# Designing a nanobody against a type I restriction enzyme S subunit

The target is the S subunit of a type I restriction enzyme from Mycoplasmatota, or possibly one domain of it.

Target sequence: MKKVKLKDVLTEIIDFSSKAKYSGRSNITSERYIPTLSALSVHNNFIDYSKCYYVTLNEYKEMTSNRIPKIGDILLTKEAPVGRVAMLDKDNIAIGRRLWLLTGKENILDNNYLLYFLQWNKTQKLLKSISGGSTVKSVNINSFKNIEVNIHSYEEQIKIGHILSLIDKKINLNNKINDNLVY

Starting nanobody, numbered sequentially rather than by an antibody scheme: QVQLVETGGGLVQAGGSLRLSCAASGSTLSKYAMGWFRQAPGKEREFVATIIWSTGLTYYADSVKGRFTISRDNGKNMVYLQMHSLKPEDTAIYYCAAGHRYFLFREERYQYWGQGTQVTVSS

Structure prediction before any mutation:
Amino acid sequence: MKKVKLKDVLTEIIDFSSKAKYSGRSNITSERYIPTLSALSVHNNFIDYSKCYYVTLNEYKEMTSNRIPKIGDILLTKEAPVGRVAMLDKDNIAIGRRLWLLTGKENILDNNYLLYFLQWNKTQKLLKSISGGSTVKSVNINSFKNIEVNIHSYEEQIKIGHILSLIDKKINLNNKINDNLVY
Amino acid sequence: QVQLVETGGGLVQAGGSLRLSCAASGSTLSKYAMGWFRQAPGKEREFVATIIWSTGLTYYADSVKGRFTISRDNGKNMVYLQMHSLKPEDTAIYYCAAGHRYFLFREERYQYWGQGTQVTVSS
């Protein structure tokens, strides 16, 4: 197990804000049917697609021209609020404002391992401590890149991530049952 | 793209054994979980077992734990479901499926499915 900086083990940290000009529309139509995530969509370990807006196919192509979000990518709210993190679980999804898309380097940092590292209470406190700005706090990108993570071998990261995902699966199932029975 | 073909189904007496096979072709399997699901007449399809291809880690539904074993053969791109102590309630069409290893418990995230093989357990 070794301590490394995120900048050395992440392939990508992408902010789609410059191309997210269609935010704020929530209604699906025959032309606007491609879900686009906002910070409101991202919860810890869970994406709420009821909180997305929709774009056309052409808008999607424009927004994703440099990078197509794919299943397994990690979404982190860099602001409003800081620190919510989830894994993208669908294809053909655009990414809106206030989110970073993160991906670990192949065979170096597993995205399940990254997900749980970012959720760790110590990491969450660190994310908030490196956040700055006036009214709306935002994570400083250079400070984020220098966050240290202790990584195991890639195979061990996959095993650790698998065990943790079993625990989260049970929690998510219980939440669905409670929502269906009482609320 | 992954293509899956199941074999090994058939009729067996209660208490008997069967081994199902799933031949996978197409893409490299390293990012996939390979699973078995089953559907009995008039019931919803249910999870049976899954294996993470790259690590060999396995998970089983409670109803089959201790009786069924999932395994894979890296060299042959094969997944197996060894079934022992079969019961009439195991009667179903058994499907092999592949989905991203990040979502191994979410049936809706298994993208590739075989055509299924019938298992019938007589009393």
């Amino acid at each position: 197990m070794k301590k490394v900086k995120l900048k050395d083990v992440l392939t990508e940290i992408i902010d789609f804000s410059s191309k997210a000009k269609y935010s704020g529309r929530s209604n699906i139509t025959s032309e606007r049917y491609i879900p686009t995530l906002s910070a409101l969509s991202v919860h810890n370990n869970f994406i709420d697609y009821s909180k997305c807006y929709y774009v056309t196919l052409n808008e999607y192509k424009e927004m994703t021209s440099n990078r197509i979000p794919k299943i397994g990518d990690i979404l982190l709210t860099k602001e409003a609020p800081v620190g919510r993190v989830a894994m993208l679980d669908k294809d053909n999804i655009a990414i809106g404002r206030r989110l970073w898309l993160l991906t670990g380097k192949e065979n170096i940092l597993d995205n399940n391992y990254l997900l749980y590292f970012l959720q760790w209470n110590k990491t969450q406190k660190l994310l908030k401590s490196i956040s700055g700005g006036s009214t709306v706090k935002s994570v400083n990108i250079n400070s984020f890149k220098n966050i240290e993570v202790n990584i195991h071998s890639y195979e061990e990261q996959i095993k650790i991530g698998h065990i943790l995902s079993l625990i989260d699966k049970k929690i998510n199932l219980n939440n669905k049952i409670n929502d269906n029975l009482v609320y | 793209q992954v293509q899956l073909v199941e074999t090994g189904g058939g009729l067996v007496q209660a208490g008997g054994s069967l081994r199902l096979s799933c031949a996978a072709s197409g893409s490299t399997l390293s990012k996939y979980a390979m699973g078995w699901f089953r559907q009995a007449p008039g019931k919803e399809r249910e999870f049976v077992a899954t294996i993470i291809w790259s690590t060999g880690l396995t998970y089983y539904a409670d109803s089959v734990k201790g009786r069924f074993t999932i395994s894979r053969d890296n060299g042959k791109n094969m997944v197996y479901l060894q079934m022992h102590s079969l019961k009439p309630e195991d009667t179903a069409i058994y499907y092999c499926a592949a989905g991203h290893r990040y979502f191994l418990f979410r049936e809706e995230r298994y993208q590739y499915w075989g055509q299924g093989t019938q298992v019938t357990v007589s009393s």

All structures and all shifts in binding described here are computed predictions, and none has been confirmed by measurement.

## CDR2 and CDR3 along the target helix

What happens when F105M puts a flexible side chain in place of a CDR3 ring?

Result: The variant ranks about level with the start, which is retained. F105 lay against target L166 and K169, whereas methionine touches target H162 and L166. The pose shifts, and binder Y102 loses its hydrogen bond to target D110 while binder L57 finds new contacts, so the effects may cancel.

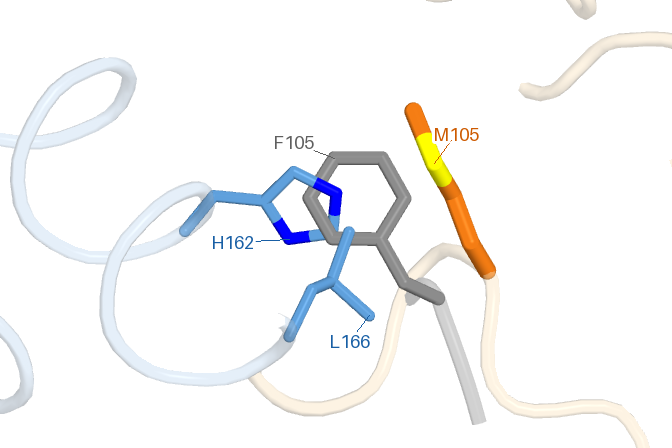
F105M near target H162 and L166, with the old binder laid onto the new pose, the old side chain gray, the new one orange and target residues blue. Each close-up shows one of several predicted models, with close polar atoms joined by dashes; some don't hold up in repeat predictions, and the text doesn't count them.

How does T55V, which replaces a hydroxyl with a methyl in CDR2, compare?

Result: It brings a predicted gain and is carried forward. Threonine touched only target I158, while the similarly shaped valine also reaches E155 and K159. A nonpolar group probably suits the carbon-rich stems of these charged side chains.

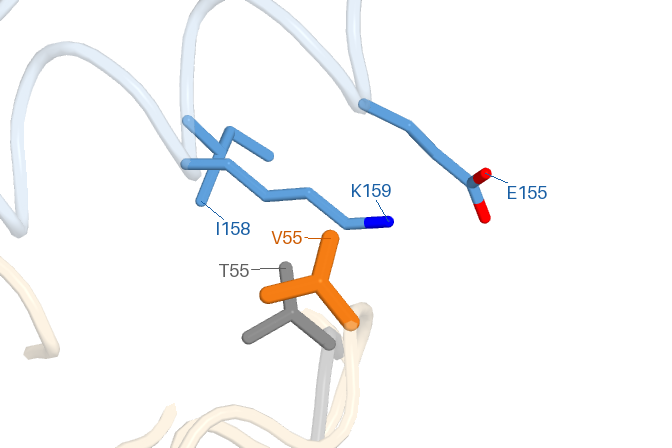
T55V with target E155, I158 and K159.

What does L57F+Y59S+F103H do across CDR2 and CDR3?

Result: The variant ranks far lower than the best design so far. L57 had rested on target K159 and H162, Y59 on L166, and F103 on I71, M87 and D89. No reliable pose emerges, so the loss cannot be traced to any one change.

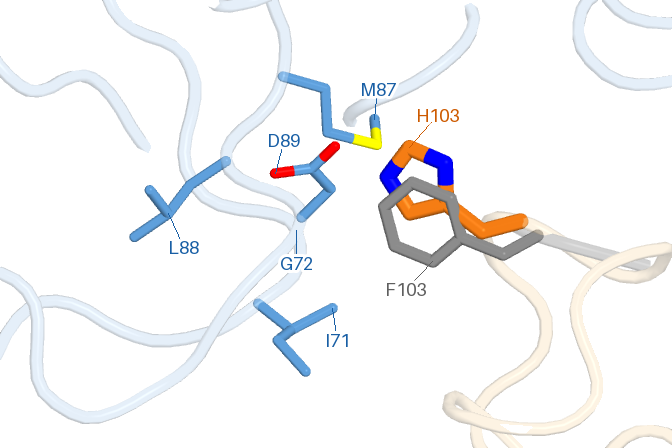
F103H with target I71, M87 and D89.

What if Y59F removes just the hydroxyl from this CDR2 tyrosine?

Result: The ranking hardly moves, and tyrosine stays. The ring loses its contact with target L166 in a shifted pose, while binder L57 picks up target I158 and binder H100 picks up target I71. The hydroxyl appears dispensable in this design.

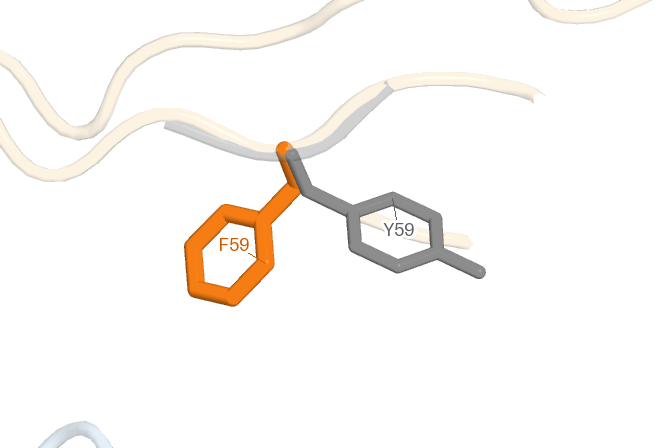
Y59F, with the old binder laid onto the new pose and no target residue close enough to draw.

How does a larger side chain in CDR2, I52W, fare?

Result: The predicted loss is large. Tryptophan keeps isoleucine's contact with target H162 and adds I158, but binder V55 comes off target K159 and binder R101 off I158. The bulky ring may crowd its neighbours, so an added contact need not be a benefit.

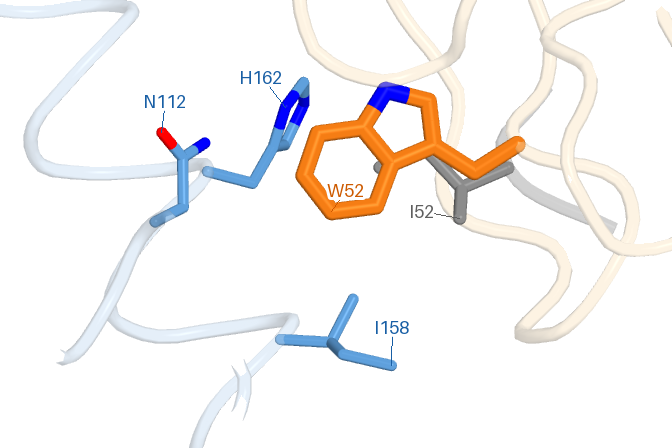
I52W with target N112, I158 and H162.

What comes of three smaller side chains, S54A+L104V+F105L, in CDR2 and CDR3?

Result: No clear difference is predicted, and the changes are set aside. Alanine, like serine, only grazes target E155 and I158. V104 loosens the contact with target H162, and L105 those with L166 and K169. A new hydrogen bond from binder Y59 to H162 may compensate.

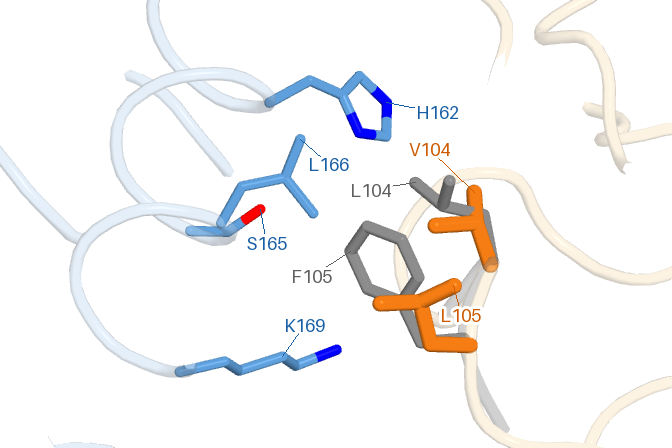
L104V+F105L with target H162, L166 and K169.

## CDR3 and the target loops

What happens with R101Y+F103P+R109N, all in CDR3?

Result: This variant ranks far lower and has no dependable pose. R101 had formed a salt bridge with target D110, and R109 another with target D89. Both charges go along with the F103 ring, so their separate costs are unknown.

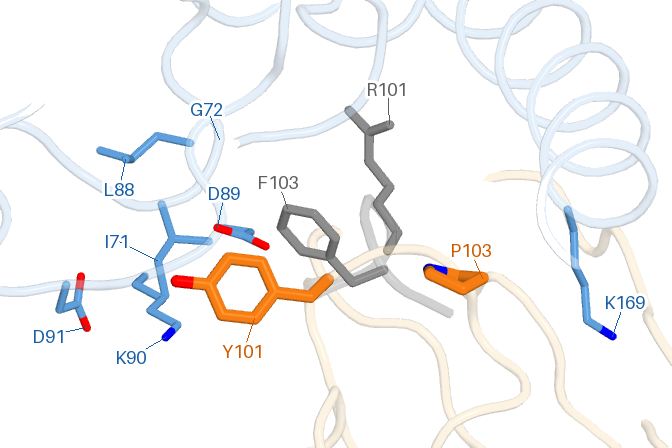
R101Y+F103P laid onto the earlier design's pose, with target I71, D89 and K169.

What does F103L do on its own?

Result: A large loss is predicted. Phenylalanine covered target I71, M87 and D89, but leucine reaches only D89, and the salt bridge from binder R106 to D89 disappears. Being hydrophobic is apparently not enough here: the patch seems to need the breadth of a flat, nonpolar ring.

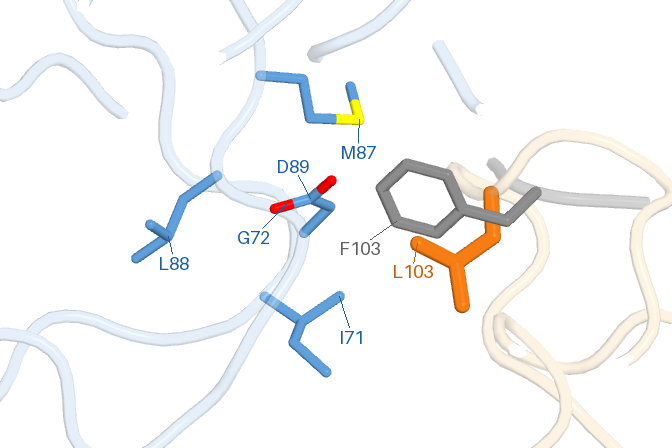
F103L with target I71, M87 and D89.

How does S54T+Y59H+R109E, spread over CDR2 and CDR3, compare?

Result: It ranks lower than the best design so far. T54 stays peripheral, and H59 keeps target L166 while hydrogen bonding to H162. E109 gives up arginine's salt bridge and backbone hydrogen bond to target D89, and binder R106 loses its bridge too. Reversing a charge near this aspartate is the likeliest cause, though it is not tested alone.

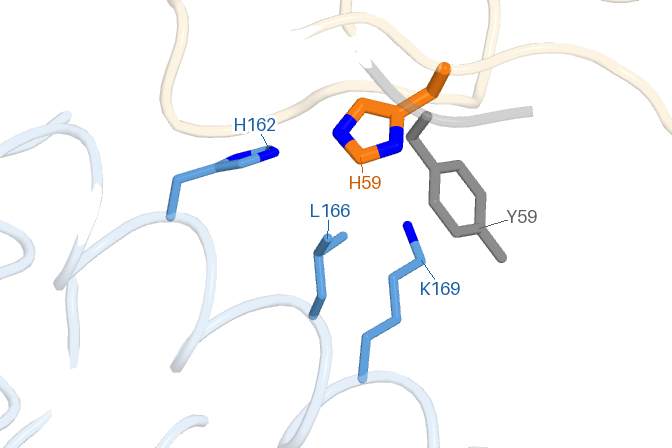
Y59H with target H162, L166 and K169.

What follows when Y102F removes a hydroxyl in CDR3?

Result: The ranking is essentially unchanged, and tyrosine is kept. The hydrogen bonds to target D110 and the N111 backbone vanish, yet the ring still sits against target G72, M87, N111 and N112. Its packing probably matters more than those bonds.

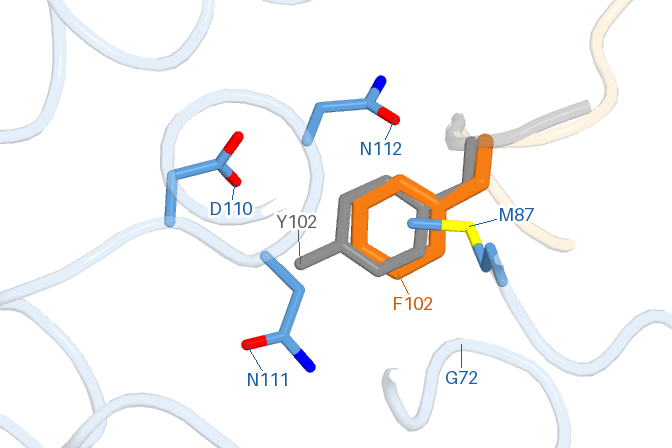
Y102F with target G72, M87, D110, N111 and N112.

What about R101H+F103Y, which alters both neighbours of that tyrosine?

Result: The pair brings a large predicted loss. H101 trades the salt bridge for hydrogen bonds to target D110 and H162. Y103 bonds to the backbone of target L88 but leaves M87, and binder L57 comes off H162. Losing M87 echoes F103L and suggests that the hydroxyl displaces the ring, although either change could contribute.

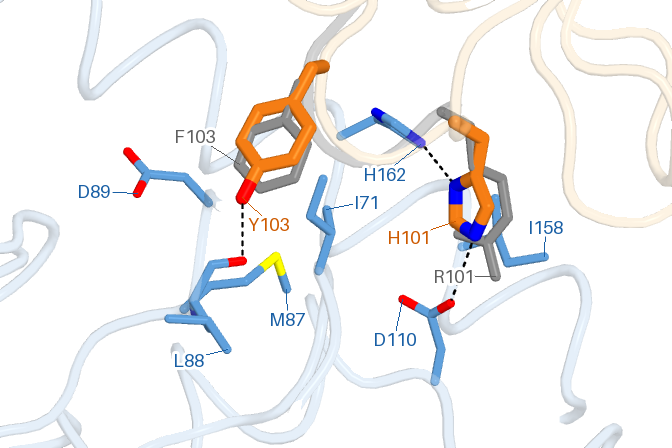
R101H+F103Y with target I71, M87, L88, D110 and H162.

## The CDR loops around target H162

How does L104P+F105L in CDR3 fare?

Result: The variant ranks higher and becomes the best design so far. Proline keeps leucine's contact with target H162, while L105 only brushes L166 and K169. Binder Y59 and the backbone of binder R101 now hydrogen bond to H162, and binder H100 meets target I71. Proline may hold the loop in a suitable shape. F105L appeared earlier without a gain, which points toward P104 but does not isolate it.

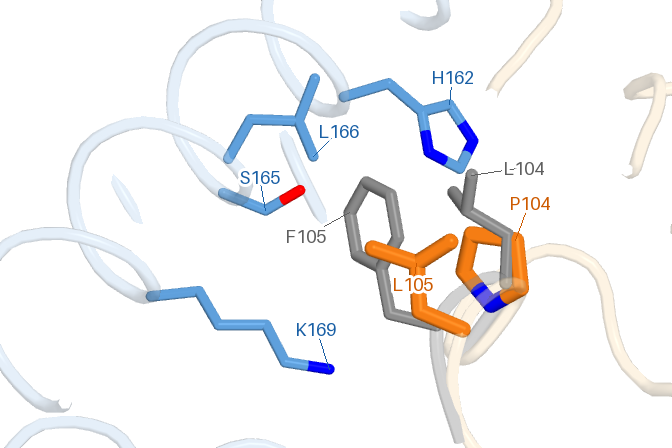
L104P+F105L with target H162, L166 and K169.

What does I52Q+S54A+F103V do in CDR2 and CDR3?

Result: It ranks far lower, and no trustworthy pose is found. Glutamine puts a polar group where I52 met target H162, and valine removes the ring that covered target I71 and M87. The latter fits the F103L outcome, but the three changes cannot be separated.

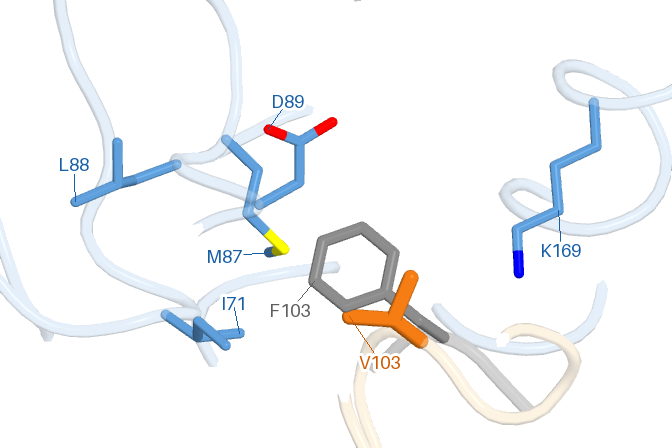
F103V with target I71, M87 and D89.

What happens when R101S shortens this CDR3 side chain?

Result: The prediction is about even, so arginine remains. Serine gives up the salt bridge to target D110, a hydrogen bond to Y154 and packing on I158. The backbone bond to target H162 survives, and binder Y102 settles against D110. Arginine's side chain seems to add little overall, perhaps because exposed charges are already well solvated.

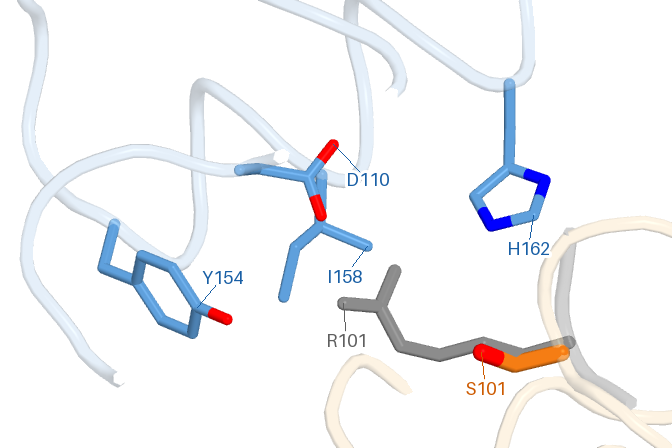
R101S with target D110, Y154, I158 and H162.

And if R101E reverses the charge?

Result: Again the rank holds steady, and the change is not adopted. Glutamate sits near the like-charged target D110, but the backbone bond to H162 persists and binder K31 gains a hydrogen bond to target Y154. This position appears to work mainly through its backbone.

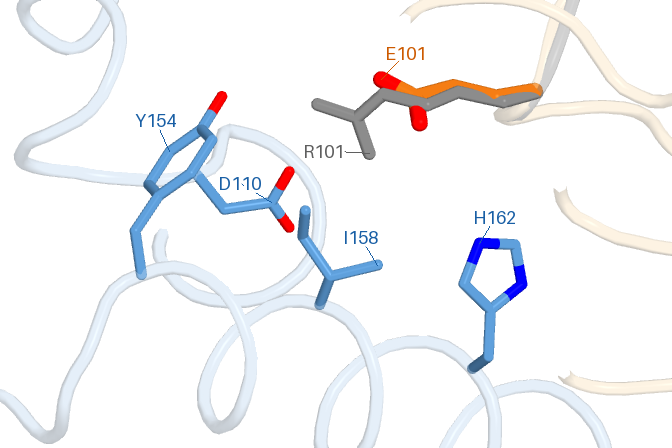
R101E with target D110, Y154, I158 and H162.

## The interface rim and the supporting residues

How does S54I+R101M+Q111R in CDR2 and CDR3 compare?

Result: A gain is predicted, and all three changes are carried forward. Where serine hardly reached target I158, I54 packs against it and Y154. R111 turns glutamine's faint contact with target D91 into a salt bridge. M101 keeps only the backbone bond to target H162, and binder H100 gains a hydrogen bond to the target I71 backbone. Given the tolerance at 101, I54 and R111 are the likelier contributors, though neither is tested alone.

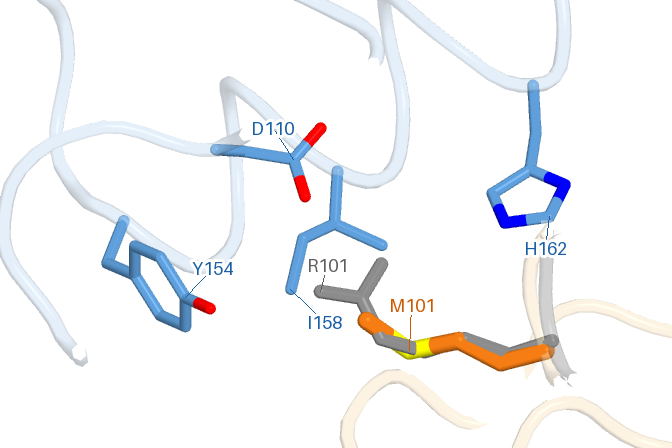
R101M with target D110, Y154, I158 and H162.

What does M34I do in CDR1?

Result: It ranks alongside the best design so far, which is retained. Neither side chain makes lasting contact with the target. Binder H100 loses its hydrogen bond to the target I71 backbone at no evident cost.

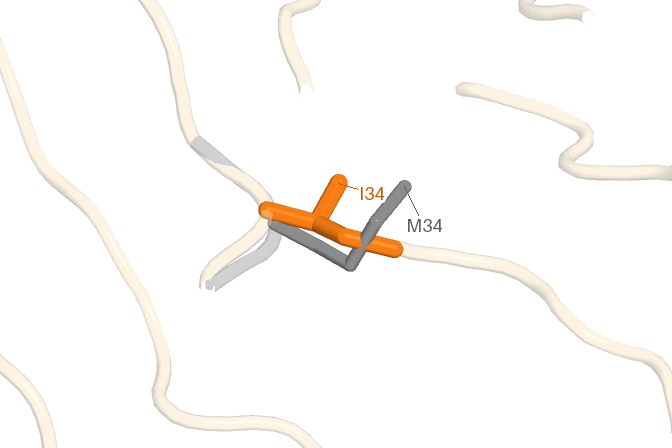
M34I, with no target residue close enough to draw.

What comes of I52M+Y59V+R106K in CDR2 and CDR3?

Result: The variant ranks lower. M52 adds target I158, but V59 loses tyrosine's hydrogen bond to target H162 and most of its packing on L166. Lysine, although positive, does not keep the salt bridge to target D89. Binder M101 and P104 also lose their contacts with H162, so the cost may be shared between the helix and the acidic loop.

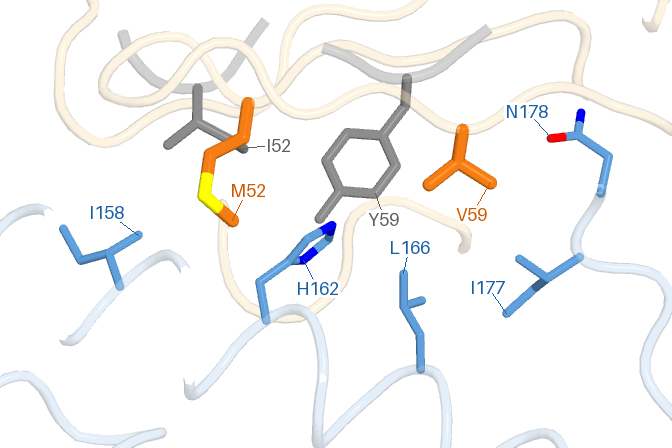
I52M+Y59V with target I158, H162 and L166.

## What the target wants from a binder

The best design overall carries S54I+T55V+R101M+L104P+F105L+Q111R. It ranks far higher than the start, and its interface is predicted with confidence.

Final sequence: QVQLVETGGGLVQAGGSLRLSCAASGSTLSKYAMGWFRQAPGKEREFVATIIWIVGLTYYADSVKGRFTISRDNGKNMVYLQMHSLKPEDTAIYYCAAGHMYFPLREERYRYWGQGTQVTVSS

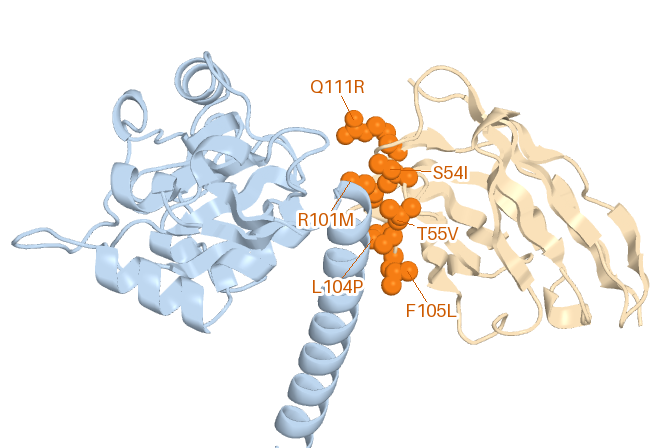
The final complex, with the target pale blue, the binder pale orange and side chains that differ from the start as orange spheres.

The predictions favor two aromatic residues in CDR3. F103 covers target I71, M87 and D89, and every variant that replaces it ranks far lower, including leucine alone. At binder position 102, tyrosine or phenylalanine serves against target G72, M87, N111 and N112.

Along the target helix from Y154 to L166, they favor modest nonpolar side chains: V55, which helps on its own, together with I52 and I54. Target H162 is a hub, met by binder I52, L57, Y59, P104 and the backbone of residue 101. Position 101 accepts varied side chains, and 105 does not need a ring.

Near target D89 and D91, the predictions favor arginines at binder positions 106, 109 and 111, although this evidence comes from combined changes. They argue against tryptophan at 52, against any of the tested replacements for F103 and, less certainly, against an acidic residue at 109.